Designing a minibinder against an Actinomycetota carrier domain

The target is a carrier domain-containing protein from Actinomycetota, and the sequence shown may be one domain of it.

Target sequence: MRQVPADEAIEFLYEISPVPRIGPDTRFGELGLDSLAVIEWIRHLEDQLGVDLDVRGIDFRDFGHYSVAKVLDILHEHVVPA

The site combines helix and loop residues. Target L36, V38, I39, I42, V55 and F60 offer nonpolar surface, alongside polar S35, acidic D34, E40, E46, D52 and D59, and basic R43, R56 and R61.

The starting binder, 72 residues long: SEEEERKILEEGVKILDKILKMPVEELVKFLEENKDTSRYLIEQEKSDNGDLRVLGKMFRAVVENAEKEAAQ

Computed backbone of the complex, before any changes:
Amino acid sequence: MRQVPADEAIEFLYEISPVPRIGPDTRFGELGLDSLAVIEWIRHLEDQLGVDLDVRGIDFRDFGHYSVAKVLDILHEHVVPA
Amino acid sequence: SEEEERKILEEGVKILDKILKMPVEELVKFLEENKDTSRYLIEQEKSDNGDLRVLGKMFRAVVENAEKEAAQ
């Protein structure tokens, strides 16, 4: 099963988020991202990994409560080959 | 056109931001009152525009999970 590389995914969050420090324990809802930024983050991950993320089983209403590490775990469970 | 796709994305993002904050009872009512808009946004998952495609996928995910929750 392919993995989303956590370091690379977090690196892109630094480019789109106004917060000064982002780590795996940072709560996703504290990143200050609007829906467009989240869309672009997901698109970036799909492009970088060469995969399609099947997000249908993901309840995005819950993301704000999860850590970045937890969100990435969820995304790993939904990777579909391109 | 690119301008039309940008406008759709801007409006779709506003709606997505709104529904992500709704409790499930309010969301189900909103979706029932806005069926044409909901269908239209979900259909963006088939778009050649990558941002619209992800928007459509995310919108579908929120709708399907809310409907599953409400069915419990």

This binder meets the target through its first and fourth helices. Each round applies one or more swaps to the parent sequence, the best design so far, and is judged against it. All structures and outcomes here come from computation, with nothing measured.

1. What does A61->Y, in the binder's fourth helix, do? Result: It is predicted to destabilize the complex severely. Alanine nestles against target V55, R56 and F60. Tyrosine instead lies along target R56 through D59, and binder N65 loses its hydrogen bond to the backbone of target I58. The ring is probably too large for the space alanine fills. The parent sequence stays.

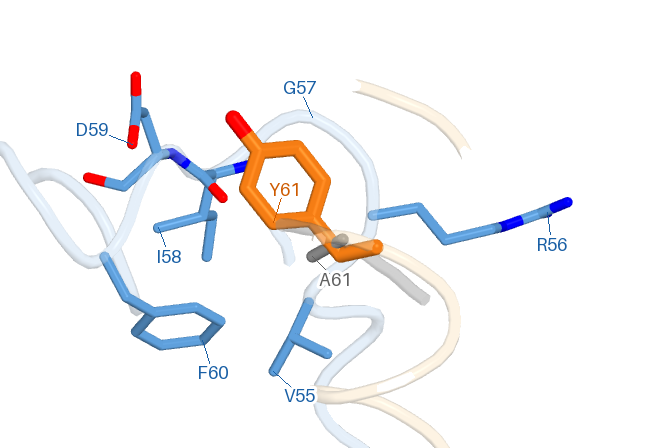
Binder A61->Y, with the old side chain gray, the new one orange and target V55 through F60 blue. These views use one predicted model apiece and draw its polar contacts as dashes; the text follows the consensus of the predictions, so the two can differ.

2. How does V62->I, one position along, fare? Result: Predicted affinity is about the same. Valine touches target F60 and R61, while isoleucine touches only F60. Either branched, nonpolar side chain seems adequate, and valine is retained.

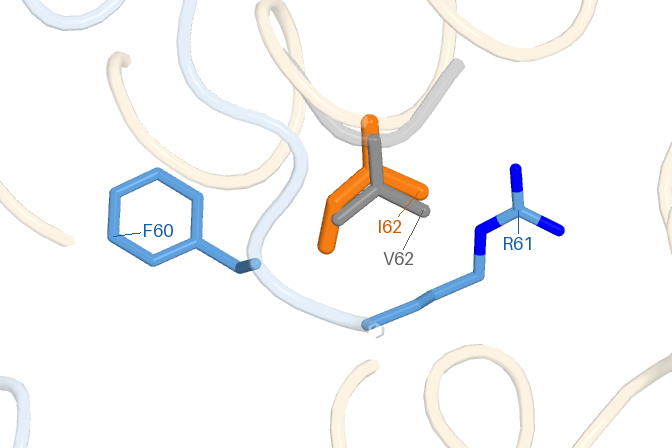
Binder V62->I beside target F60 and R61.

3. What follows from L27->I in the binder's second helix? Result: The variant is a better predicted binder. Leucine has no lasting contact with the target, and isoleucine only grazes target R61. Elsewhere, binder D51 is no longer close to the like charge of target E40, but binder R53 loses its salt bridge to target E46 and other like charges approach each other. These mixed changes do not explain the gain. The swap is carried forward.

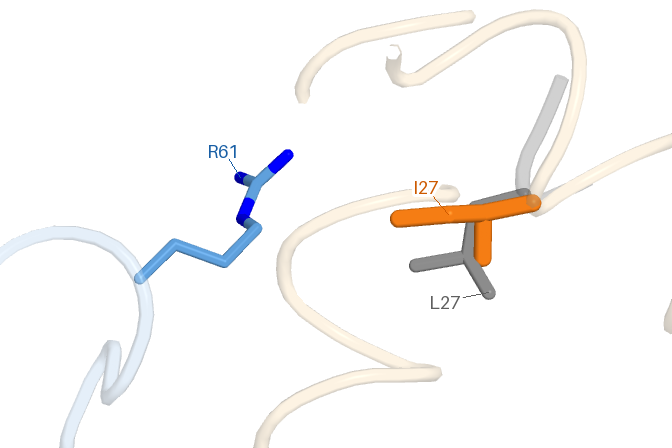
Binder L27->I with target R61.

4. What happens with D17->M in the binder's first helix? Result: Predicted affinity is far lower. Aspartate, though near acidic target D34, hydrogen bonds to the side chain and backbone of target S35. The methionine variant cannot be placed reliably, so its contacts are unknown. Losing the carboxylate that accepts those bonds is a likely cause, and D17 stays.

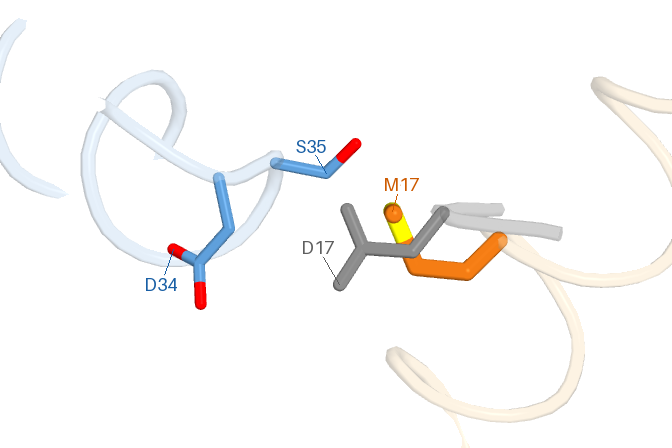
Binder D17->M with target D34 and S35.

5. How does the binder respond to V13->A, also in its first helix? Result: The swap is predicted to boost binding. Alanine touches target S35 and L36 just as valine does. Binder L9 now reaches target I39, the backbone of binder D17 gains a hydrogen bond to target S35, and binder K57 pairs with target D52, although binder M58 leaves target V38. A smaller side chain may let the helix settle more snugly. A13 joins the parent sequence.

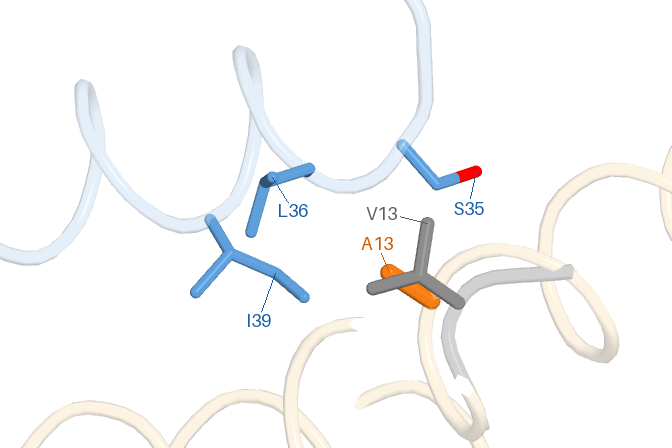
Binder V13->A near target S35, L36 and I39.

6. What comes of L16->Y/L55->A, in the binder's first and fourth helices? Result: The variant is much less likely to bind, by the model. Binder position 16 still touches target S35, and position 55 still touches target I39. However, binder L9 loses target I39, and binder D17 loses part of its hydrogen bonding to target S35. Added bulk at one leucine and lost bulk at the other may unseat the first helix, but their effects cannot be separated. Both leucines stay.

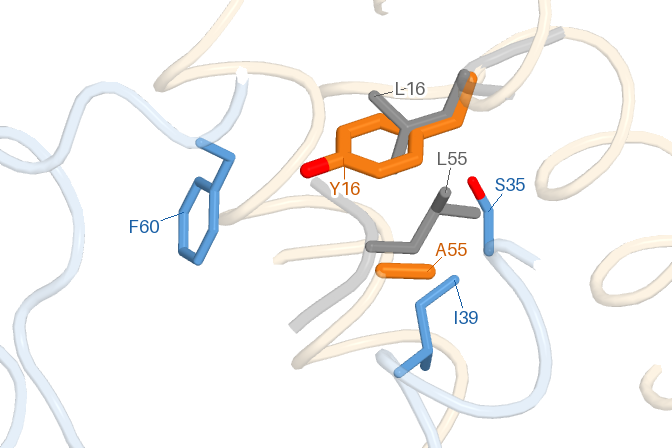
Binder L16->Y/L55->A with target S35, I39 and F60.

7. What is the effect of D17->L/E69->R, which replaces acids in those same helices? Result: Together they are predicted to diminish binding sharply. Leucine keeps a hydrogen bond from its backbone to target S35, but its side chain can form none. At binder position 69, a salt bridge with target R61 gives way to neighboring positive charges. Either change could account for the loss, and neither is kept.

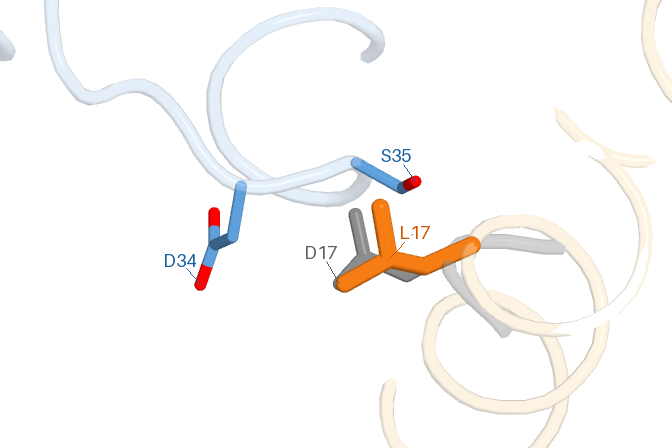
Binder D17->L beside target D34 and S35.

8. How does M58->L, in the binder's fourth helix, turn out? Result: This is a far poorer predicted binder. Methionine rests against target F60, whereas leucine also touches target I42 and V55. Binder D17 and E69 come near the like charges of target D34 and D59, respectively. The wider contact does not explain the drop, though branched leucine may fit less comfortably than flexible methionine. M58 remains.

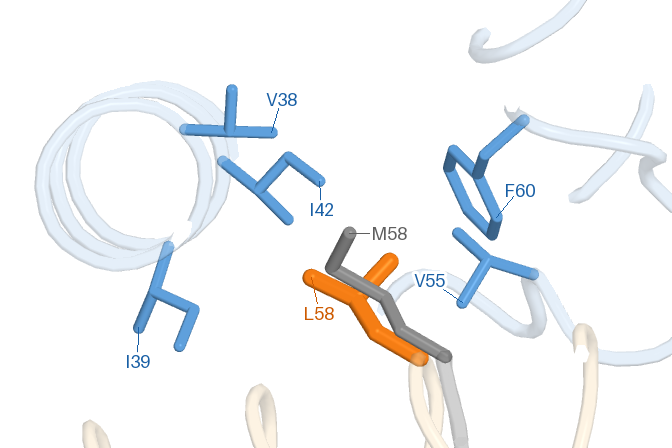
Binder M58->L among target V38, I39, I42, V55 and F60.

9. What does E45->Q/A66->E, in the binder's third and fourth helices, do? Result: Predicted affinity is lower. Neutral glutamine gives up the salt bridge from binder E45 to target R56. Binder A66 brushes target R61, while its replacement finds no steady partner. Binder K57 also switches its salt bridge from target D52 to E46. The lost charge at position 45 is a plausible cause, but this round does not isolate it. The parent sequence stands.

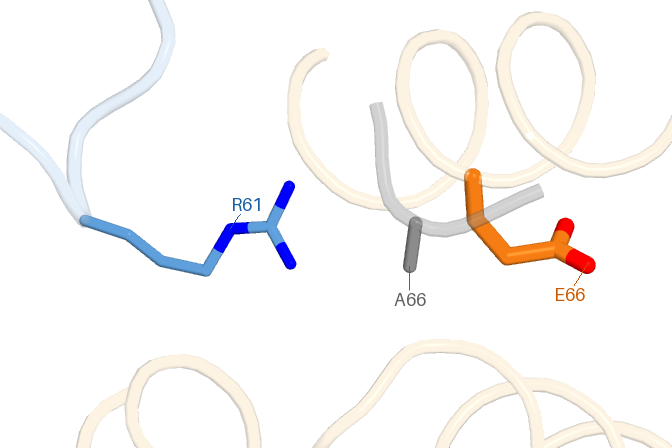
Binder A66->E with target R61.

10. What happens with V54->I in the binder's fourth helix? Result: Predicted binding hardly changes. Isoleucine keeps valine's contacts with target I39, I42 and R43 and adds target E46, while binder K57 loses its salt bridge to target D52. The changes may offset each other, and valine stays.

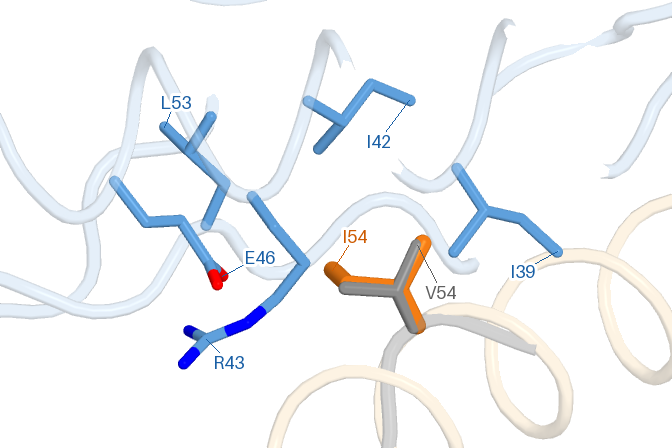
Binder V54->I near target I39, I42, R43 and E46.

11. How does D51->Y/V63->A, in the same helix, fare? Result: The pair is predicted to stabilize the complex. Aspartate forms a salt bridge with target R43, whereas tyrosine lies against target I39, E40 and R43. Binder position 63 has no lasting target contact before or after. A broad, uncharged ring may suit this patch of mixed charge and nonpolar surface, though neither swap can be credited alone. Both enter the parent sequence.

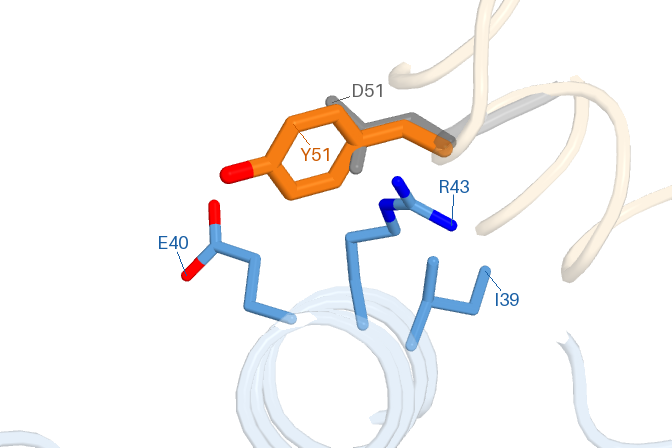
Binder D51->Y with target I39, E40 and R43.

12. What follows from A13->V/G50->A, in the binder's first and fourth helices? Result: By the model, this variant is less likely to bind. Valine keeps the contacts with target S35 and L36, and binder A50 leans on target R43, which glycine only skims. Binder L9 loses target I39, and binder D17 again nears acidic target D34. This reverses changes seen in round 5 and suggests that valine crowds the interface, although A50 may contribute. Both swaps are dropped.

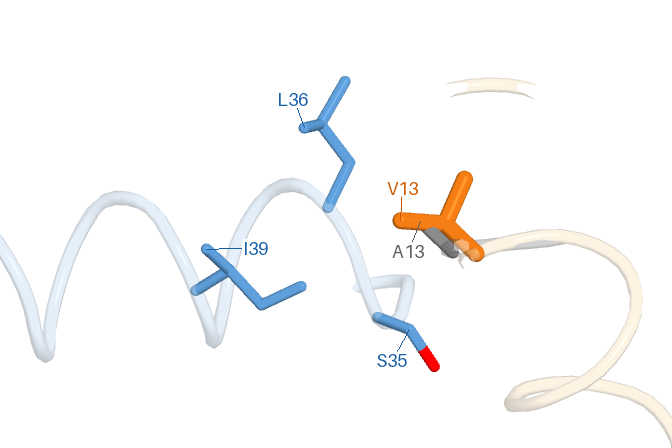
Binder A13->V near target S35, L36 and I39.

13. What is the effect of S38->T in the binder's third helix? Result: Predicted affinity is essentially level. Neither residue makes sustained contact with the target, so the added methyl group probably has little to act on. Serine is retained.

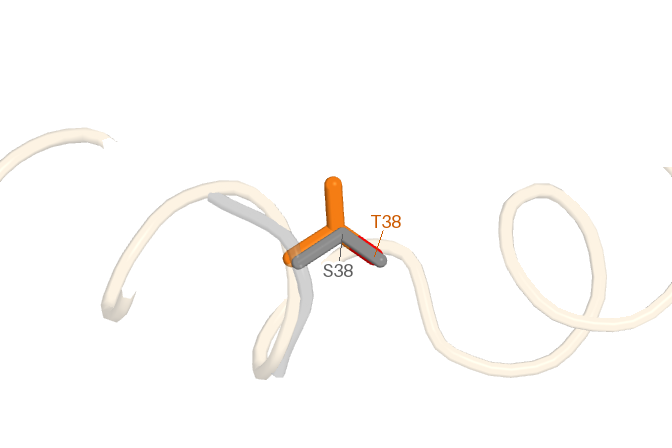
Binder S38->T, with no target residue close enough to be drawn.

14. What does A61->Y do in the fourth helix of the current parent sequence? Result: It is predicted to diminish binding greatly. As in round 1, tyrosine leaves target F60 and lies along target R56 through D59, and binder N65 loses its bond to the backbone of target I58. Binder L20 also parts from target F60 and R61. The space still appears too tight for a ring, and alanine stays.

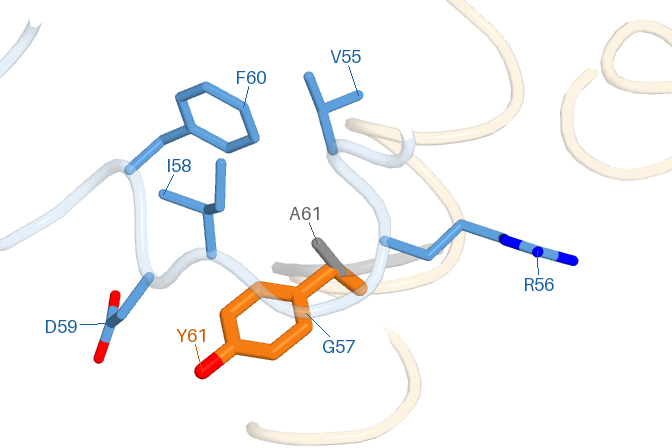
Binder A61->Y alongside target V55 through F60.

15. What comes of Y51->V/N65->D, both in the binder's fourth helix? Result: The variant is a poorer predicted binder. Valine touches target R43 but misses I39 and E40, which tyrosine covers. Aspartate loses asparagine's hydrogen bond to the backbone of target I58 and puts a negative charge beside acidic target D59. Both changes look unfavorable, but their shares are unknown. Neither is adopted.

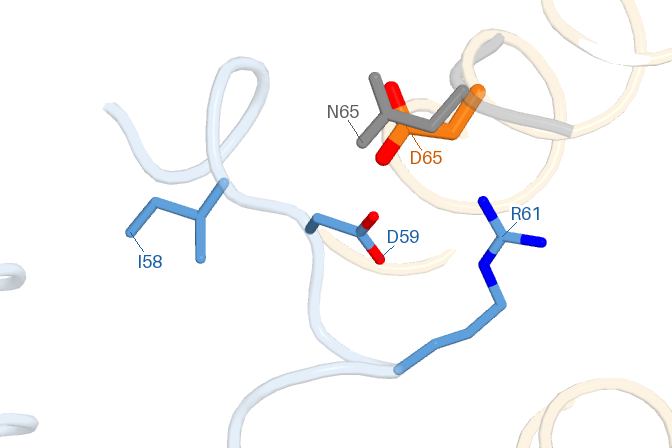
Binder N65->D with target I58, D59 and R61.

16. How does the binder respond to E10->Q in its first helix? Result: It is about as likely to bind, by the model. Glutamate makes only a glancing contact with target L36, and glutamine has no steady one, so this charge seems to matter little. The parent sequence is unchanged.

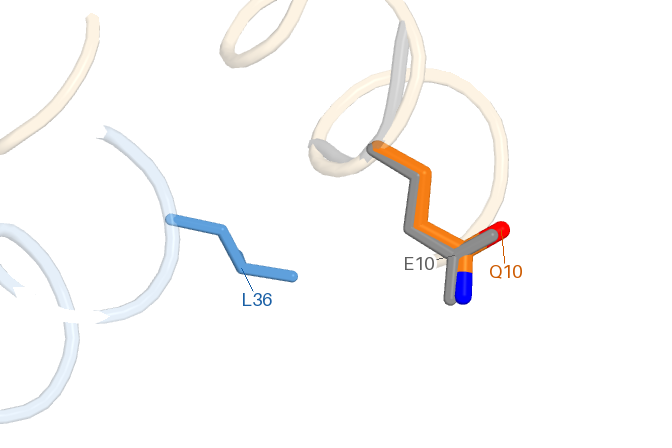
Binder E10->Q near target L36.

17. What happens with E45->P in the binder's third helix? Result: The swap is predicted to destabilize the complex. The salt bridge to target R56 disappears, and binder K57 and A61 lose their contacts with that arginine too. Together with round 9, this suggests that the acid helps position target R56, although proline may also distort the helix. E45 stays.

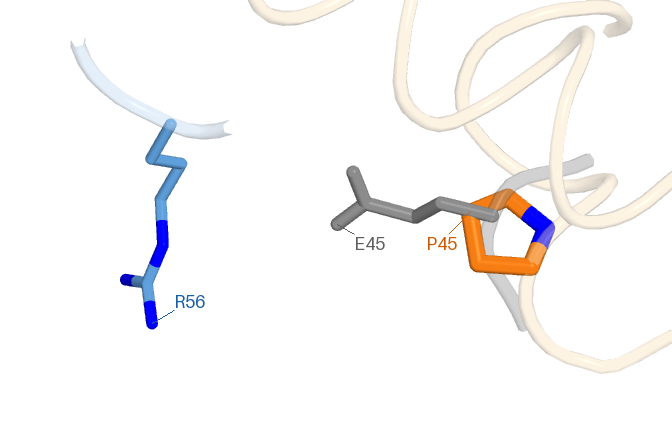
Binder E45->P with target R56.

The best design comes from round 11 and carries V13->A/L27->I/D51->Y/V63->A. It is a far better predicted binder than the starting design, and its interface is modelled with confidence.

Final sequence: SEEEERKILEEGAKILDKILKMPVEEIVKFLEENKDTSRYLIEQEKSDNGYLRVLGKMFRAVAENAEKEAAQ

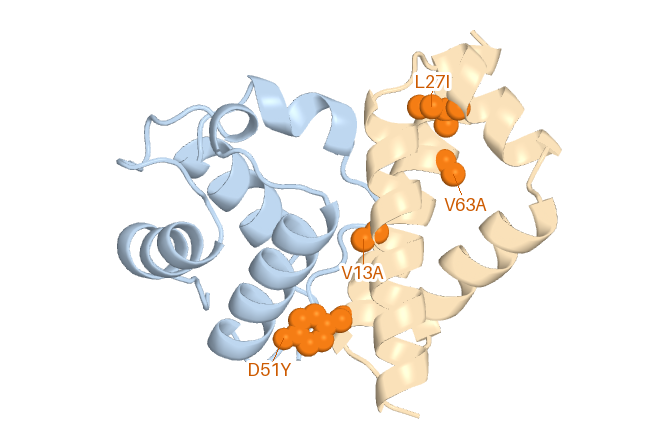
The final complex, with the target pale blue, the binder pale orange and side chains that differ from the start as orange spheres.

What does this target want from a binder? Around target S35 and L36, the predictions favor a small alanine at binder position 13 and a hydrogen-bonding aspartate at 17, flanked by L9 and L16. Around target I39, they favor binder Y51, judged only in paired swaps, with valine or isoleucine at 54 and leucine retained at 55. Target F60 is met by binder L20, flexible M58 and small A61. Isoleucine is preferred to leucine at binder position 27, for reasons the contacts leave open.

The favored design also complements the target's polar groups. Binder E45 and E69 pair with target R56 and R61, binder R6 and K57 pair with target E40 and D52, and neutral binder N65 bonds to the backbone of target I58. The predictions argue against a bulky ring at binder position 61, leucine at 58, a nonpolar side chain at 17 and proline at 45. On the weaker evidence of paired swaps, they also discourage neutralizing binder E45 or placing like charges beside target D59 and R61.